The target is an arsenate reductase (glutaredoxin) from unclassified Flavobacteriaceae: MEFTIYHNPRCRKSREALEYLEEKGTEYRKVKYLEDLFDKETLGNVLKKIKLNPSEIVRKNETFWKKEYASRFLTEDQILEILVKHPRLIERPIITRSDKGVLARPLENLIDFLK

The starting binder is a nanobody of 121 residues: QVQLQESGGGLVQPGGSLRLSCAASGRTSGSYDASWFRQAPGKEREFVAVAYWSGGTIFYADSVQGRFTVSRDDAKNTVYLQMNSLKPEDTAVYYCAIRVLLGLFKVKGYWGQGTQVTVSS

Backbone model:
Amino acid sequence: MEFTIYHNPRCRKSREALEYLEEKGTEYRKVKYLEDLFDKETLGNVLKKIKLNPSEIVRKNETFWKKEYASRFLTEDQILEILVKHPRLIERPIITRSDKGVLARPLENLIDFLK
Amino acid sequence: QVQLQESGGGLVQPGGSLRLSCAASGRTSGSYDASWFRQAPGKEREFVAVAYWSGGTIFYADSVQGRFTVSRDDAKNTVYLQMNSLKPEDTAVYYCAIRVLLGLFKVKGYWGQGTQVTVSS
Repeated sequence: MEFTIYHNPRCRKSREALEYLEEKGTEYRKVKYLEDLFDKETLGNVLKKIKLNPSEIVRKNETFWKKEYASRFLTEDQILEILVKHPRLIERPIITRSDKGVLARPLENLIDFLK
Repeated sequence: QVQLQESGGGLVQPGGSLRLSCAASGRTSGSYDASWFRQAPGKEREFVAVAYWSGGTIFYADSVQGRFTVSRDDAKNTVYLQMNSLKPEDTAVYYCAIRVLLGLFKVKGYWGQGTQVTVSS
């Protein structure tokens, strides 16, 4: 099964991961998740593949997150719903294959995943 | 399984300082967010600060920004709130709370009993 990269072309780390896949000749499908949006089920499945909770992939330094949600004591399900509603808060890039995946921060996670 | 004990509260004059401690006993994975909340008489509990375990991000309520500092000593399972330049409006019971990640999509919240901070002339 081919790899999928959940990509934001405006993010340097996301571009670095894409370039690494291309350098290695890796067959992949690109999903621009800010345009082809997740829903709760699809994001939840990605999180299960990478074995991270919603709270572990929030871009917590975003001003919007700080002002709207840092004051709340949230469940993981609530955070998942927030990320679906506000996909700019999702940390990137994420690379998956079959039932596994990684958050390529640092890039070494992707390098190890391709081995 | 986790018990939280706040300490360090008390009576202080305006402009003074206090340092609150929140000691966690029991088993934690070390993967927990730590927060401070406060509740003044007749008011709803309000957020003061959070220290996220992932990434080291710390965020403060606007009302305390620049005056309060959160820190943590993971070796002692203790979270601190340094409160400087205290004002009468900081008078409240201060609560420590933690969110512990127990597994995928499993989180548990724990709250302390609170410690009283009174800022008065």

Residues are numbered sequentially along each chain, not by an antibody scheme. All structures and changes in binding described here are computed, and none has been measured in the lab.

The site is a patch of helices and loops between target Gly44 and Leu80. The binder's CDR2 lies against target Glu56, Lys60, Trp65, Lys66 and Ala70, while framework Phe47 meets target Ala70 and Ser71. In CDR3, Ala97 and Arg99 rest on target Phe73, and Gly103 to Phe105 lie around target Asn53. Each mutant is compared with the reference, the best design so far, which at first is the starting nanobody. All edits are in the binder.

Arg99→Asn, in CDR3, is computed to be unfavorable. The arginine lies against target Phe73, hydrogen-bonds to the backbone of Leu74 and forms a salt bridge with Glu76. With asparagine, the binder cannot be placed reliably on the target. A short, neutral amide probably lacks both the reach and the charge for this job.

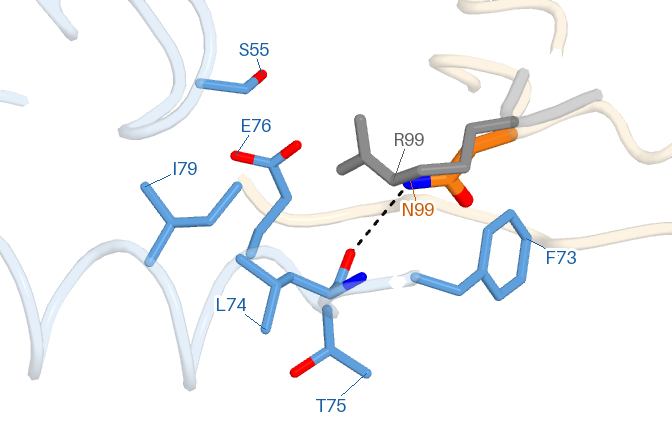
Arg99→Asn, with the old side chain in gray, the new one in orange and target residues, including Phe73, Leu74 and Glu76, in blue. Only one of the repeated predictions is pictured each time, with dashes for its possible hydrogen bonds; some don't hold up in repeat predictions, and the text doesn't count them.

In CDR2, Thr57→Asp is computed to be about neutral, so the reference stays. Threonine's contact with target Lys60 gives way to a hydrogen bond with Asn61. Elsewhere, binder Phe59 picks up target Lys60, and binder Phe105 leaves target Leu80. An acid beside a lysine looks attractive, but no salt bridge appears.

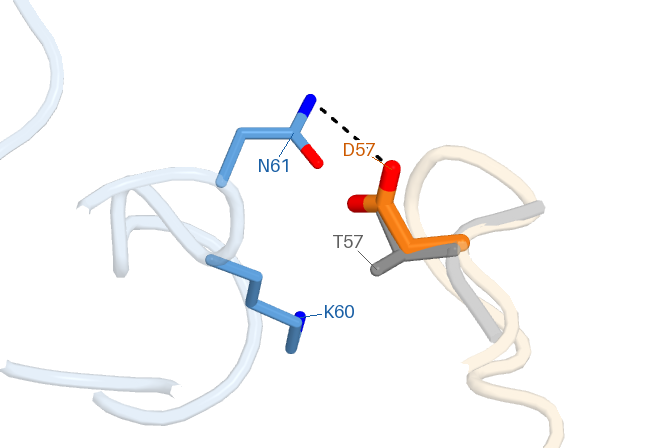
Thr57→Asp beside target Lys60 and Asn61.

Thr57→Gln is computed to be strongly favorable and becomes the reference. Glutamine keeps the contact with target Lys60, which binder Phe59 now touches too. Binder Ser54 gains a backbone hydrogen bond to that lysine and a contact with target Glu56. The new contacts belong to neighbors, suggesting that the longer side chain lets the whole loop settle better.

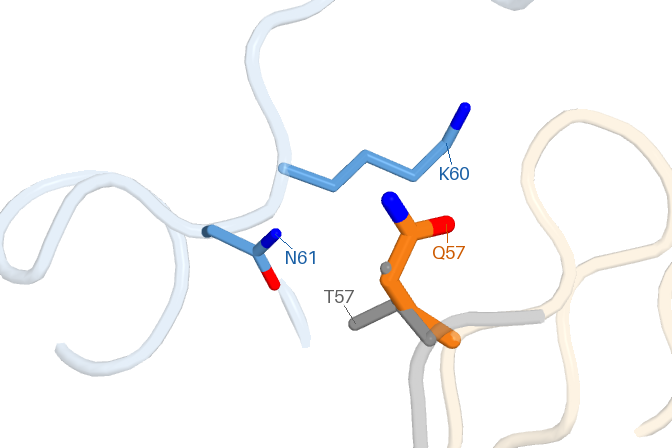
Thr57→Gln with target Lys60 and Asn61.

On this background, Arg99→Thr is computed to be strongly unfavorable. The arginine that links target Phe73, Leu74 and Glu76 is gone, and the mutant has no dependable binding mode. Like asparagine, threonine is polar but short and uncharged, so polarity alone seems insufficient here.

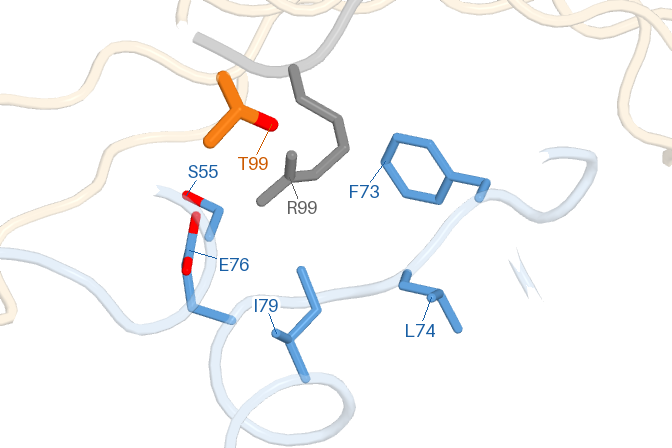
Arg99→Thr near target Phe73, Leu74 and Glu76.

The CDR2 edit Phe59→Tyr is computed to be favorable and is carried forward with Gln57. Phenylalanine touches target Lys60, Lys66 and Ala70. Tyrosine stays against Lys66 and Ala70 and hydrogen-bonds to the Lys60 backbone, so the likely benefit is a hydroxyl added without giving up the ring. Hydrogen bonds also appear from binder Gln57 to target Asn61 and from binder Arg99 to target Ser55, although binder Ser54 and Leu104 lose some packing.

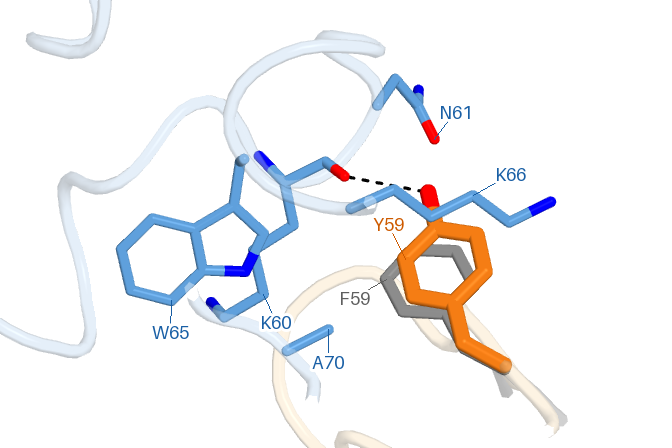
Phe59→Tyr among target Lys60, Asn61, Trp65, Lys66 and Ala70.

For Gly109→Trp, in CDR3, the computed effect is strongly unfavorable. The glycine only grazes target Phe73, and with tryptophan the binder's position becomes uncertain. One might expect the aromatic rings to stack, but there may be no room for an indole.

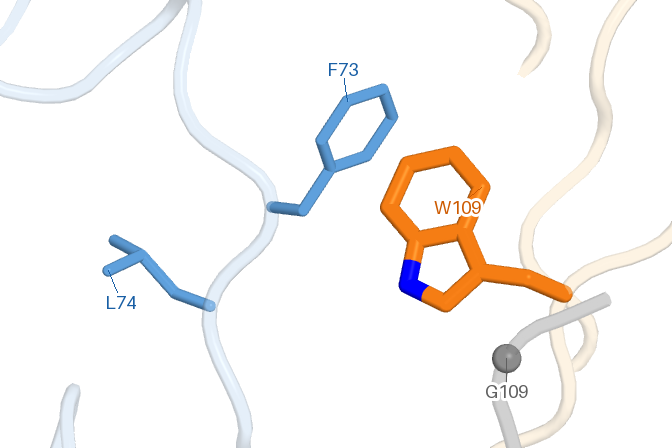
Gly109→Trp beside target Phe73 and Leu74.

Ser35→Arg, in CDR1, is also computed to be strongly unfavorable. Serine makes only marginal contact with target Phe73, and the mutant yields no trustworthy complex. A long, charged side chain is probably hard to accommodate so near the target's ring.

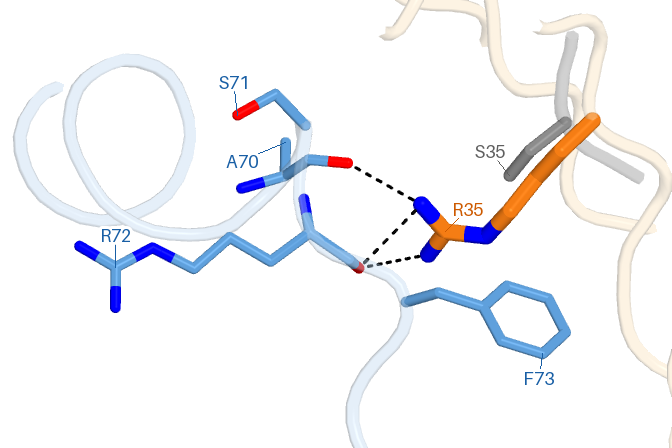
Ser35→Arg with target Ala70, Ser71, Arg72 and Phe73.

Gln57→Thr, which restores the starting residue, is computed to be strongly unfavorable. Threonine still hydrogen-bonds to target Asn61 but lacks glutamine's packing against Lys60 and Asn61. The bond from binder Arg99 to target Ser55 also goes, and contacts gained by binder Trp53, Leu104 and Phe105 do not compensate. Glutamine's length thus appears to matter with either Phe59 or Tyr59 beside it.

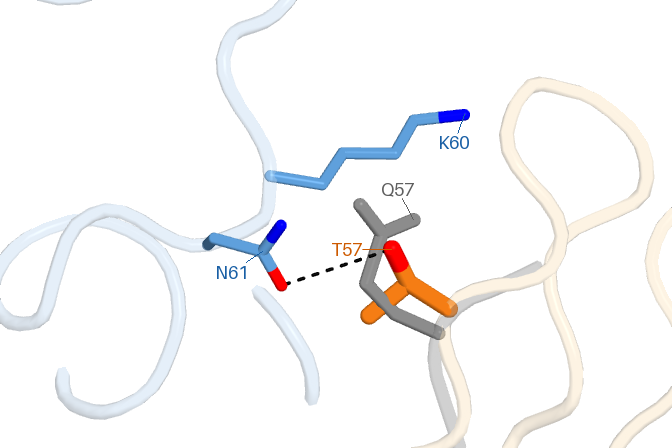
Gln57→Thr next to target Lys60 and Asn61.

With Gly109→Asp, the computed outcome is strongly unfavorable. A carboxylate replaces the glycine at the edge of target Phe73, and no clear docking emerges. Since aspartate and tryptophan are so different, the position may need glycine's small size or its backbone freedom.

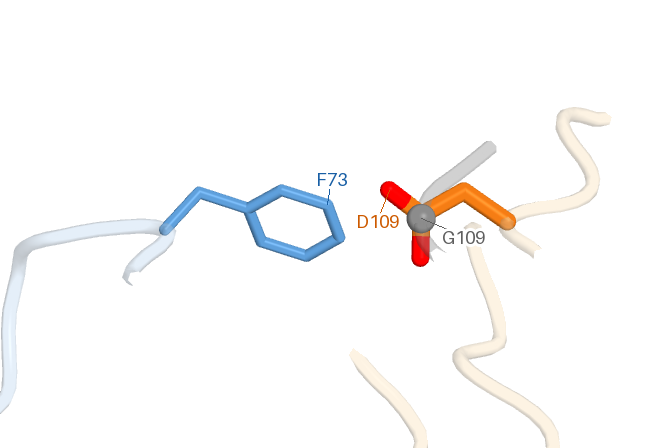
Gly109→Asp beside target Phe73.

Elsewhere in CDR3, Gly103→Phe is computed to be strongly unfavorable. Glycine hydrogen-bonds to target Asn53 through its backbone, whereas the mutant cannot be positioned with confidence. Phenylalanine has the same backbone groups, but it may not tolerate the loop shape that presents them to the target.

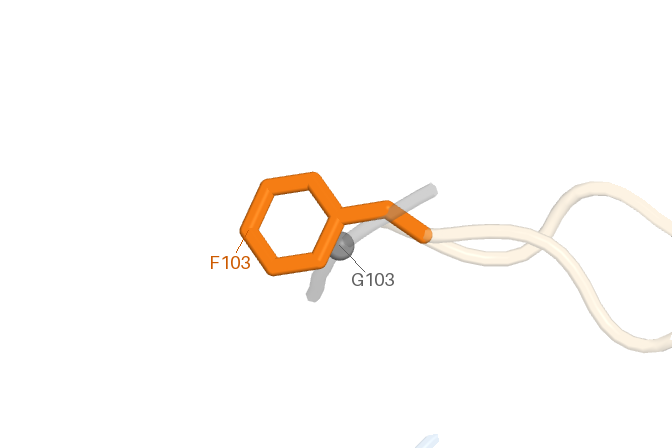
Gly103→Phe, with no target residue near enough to be drawn.

Ile98→Thr, also in CDR3, is computed to be strongly unfavorable. Isoleucine merely brushes target Phe73, yet with threonine the complex is poorly defined. So faint a contact does not explain the result, and an indirect effect on the loop is possible.

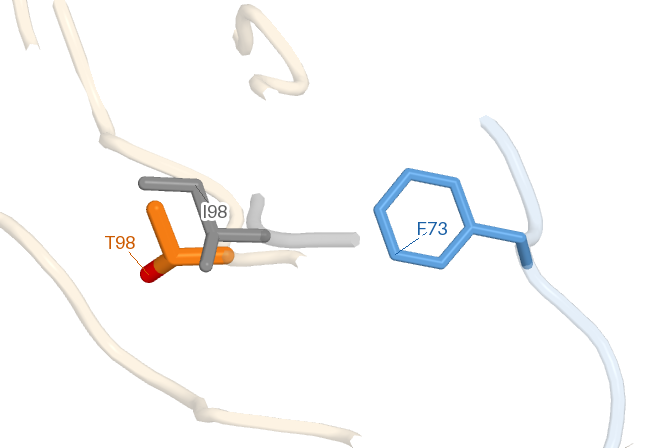
Ile98→Thr near target Phe73.

Leu104→Ile leaves computed binding essentially unchanged, and the reference keeps its leucine. Both CDR3 side chains rest against target Lys51 and Leu52. This spot seems to accept either branching pattern in a hydrophobic residue of this size.

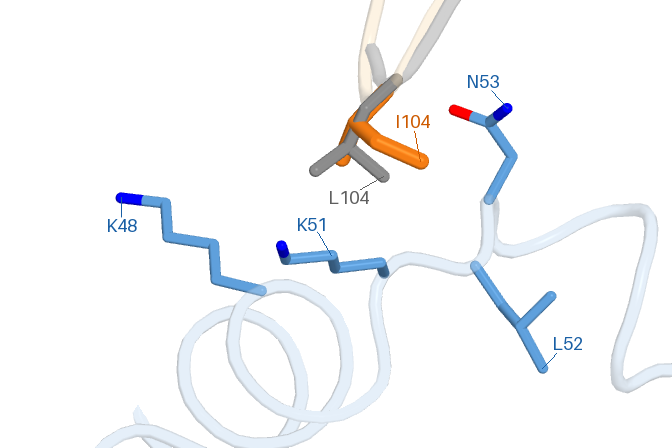
Leu104→Ile with target Lys48, Lys51, Leu52 and Asn53.

Back in CDR1, Ser35→Leu is computed to be unfavorable. Leucine makes real contact with target Phe73, which serine hardly reaches, and binder Phe105 gains target Pro54. However, binder Arg99 loses its bond to target Ser55, and binder Val107 leaves target Asn53. Taken with the arginine mutant, this suggests that bulk at position 35 disturbs the surrounding fit, even when it adds a contact.

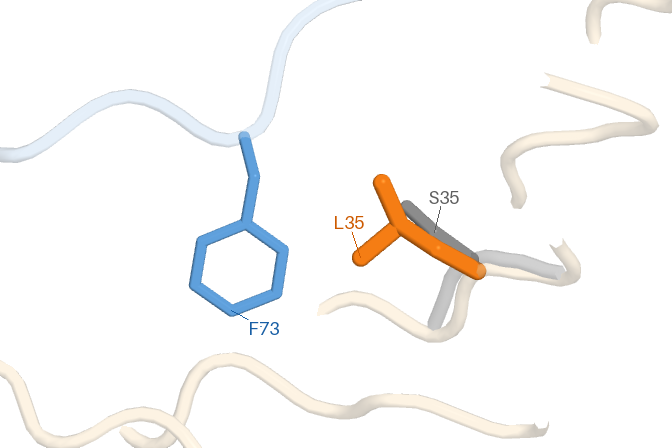
Ser35→Leu beside target Phe73.

Ile98→Glu is computed to be favorable, and it joins Gln57 and Tyr59 in the reference. Glutamate, like isoleucine, only skims target Phe73. Binder Trp53 regains contact with target Glu56, while binder Arg99 loses its bond to target Ser55. These small shifts do not explain why glutamate helps where threonine hurts.

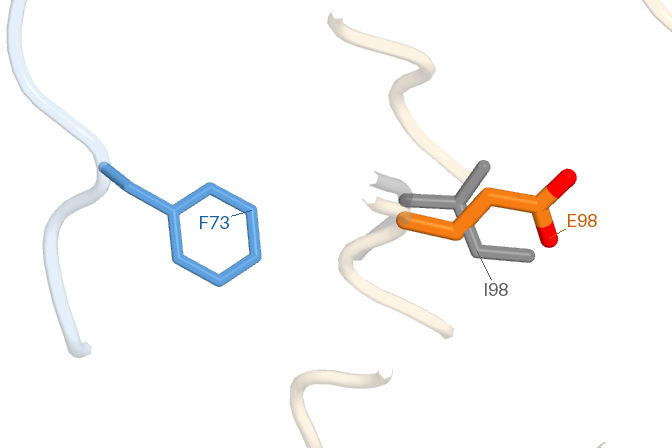
Ile98→Glu near target Phe73.

The computed effect of Val107→Asp, in CDR3, is favorable, making this mutant the reference. Valine touches target Asn53 and Glu76, whereas aspartate lies against Thr75 and Glu76 and hydrogen-bonds to the Glu76 backbone. Pairing acids may seem odd, but a carboxylate is a good acceptor for a backbone NH, which plausibly accounts for the gain. Binder Arg99 and Leu104 recover target Ser55 and Lys48, respectively. Binder Leu101 shifts from target Glu56 to Glu76, and binder Gln57 loses its packing against target Asn61.

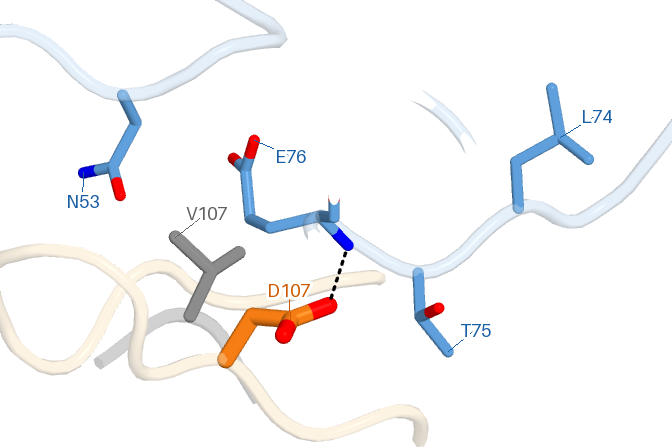
Val107→Asp among target Asn53, Leu74, Thr75 and Glu76.

Arg99→Tyr is computed to be strongly unfavorable. In the reference, arginine engages target Ser55, Phe73, Leu74 and Glu76, and with tyrosine no reliable arrangement is found. Tyrosine is large and could in principle meet Phe73, but it cannot form the salt bridge. Together with asparagine and threonine, it points to a need for arginine's combination of reach, positive charge and hydrogen-bond donors.

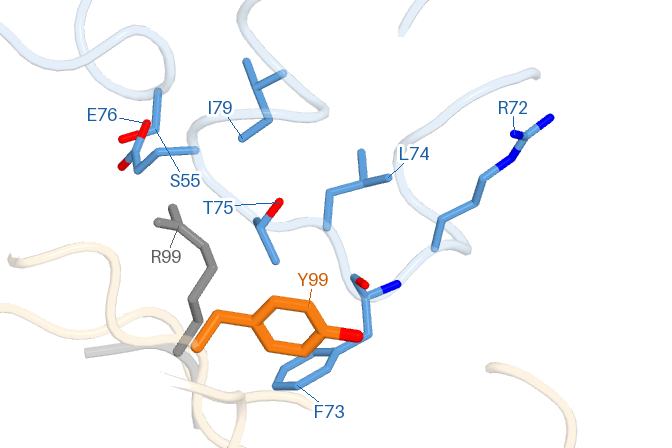
Arg99→Tyr laid onto the reference's pose, near target Ser55, Phe73, Leu74 and Glu76.

The best design overall carries Thr57→Gln + Phe59→Tyr + Ile98→Glu + Val107→Asp. The combination is computed to be strongly favorable relative to the start, and its interface is predicted with confidence.

Its sequence is: QVQLQESGGGLVQPGGSLRLSCAASGRTSGSYDASWFRQAPGKEREFVAVAYWSGGQIYYADSVQGRFTVSRDDAKNTVYLQMNSLKPEDTAVYYCAERVLLGLFKDKGYWGQGTQVTVSS

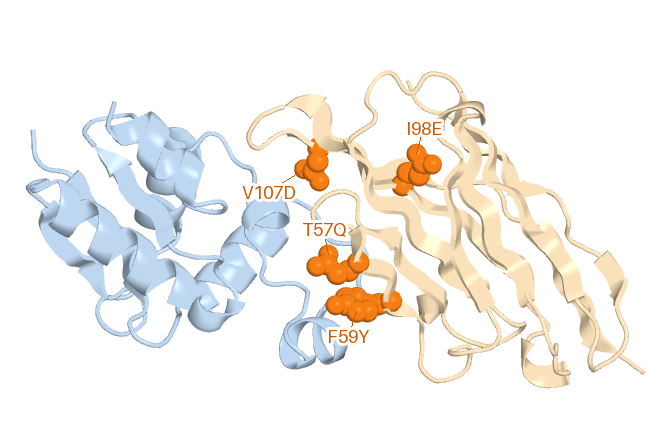
The whole final complex, with the target in pale blue, the binder in pale orange and the side chains that differ from the start as orange spheres.

Against this target, the predictions favor a binder that keeps Arg99 to span target Ser55, Phe73, Leu74 and Glu76. Target Phe73 also sits against binder Phe37, Ala97 and Trp111, and the nearby Ser35 and Gly109 are best left small. In CDR2, they favor a long, neutral amide at 57 and a hydroxyl-bearing ring at 59, both addressing target Lys60 and Asn61, with the ring resting on Lys66 and Ala70. In CDR3, they favor glycine at 103, leucine or isoleucine at 104, and aspartate at 107 to meet the backbone of target Glu76. Glutamate is preferred at 98, for reasons the contacts leave open. Binder Phe105 lies against target Gly44, Leu47, Lys48 and Pro54, though no mutant tests it. The edits to avoid, by these predictions, are replacing Arg99, enlarging Ser35, Gly103 or Gly109, and placing threonine at 57 or 98.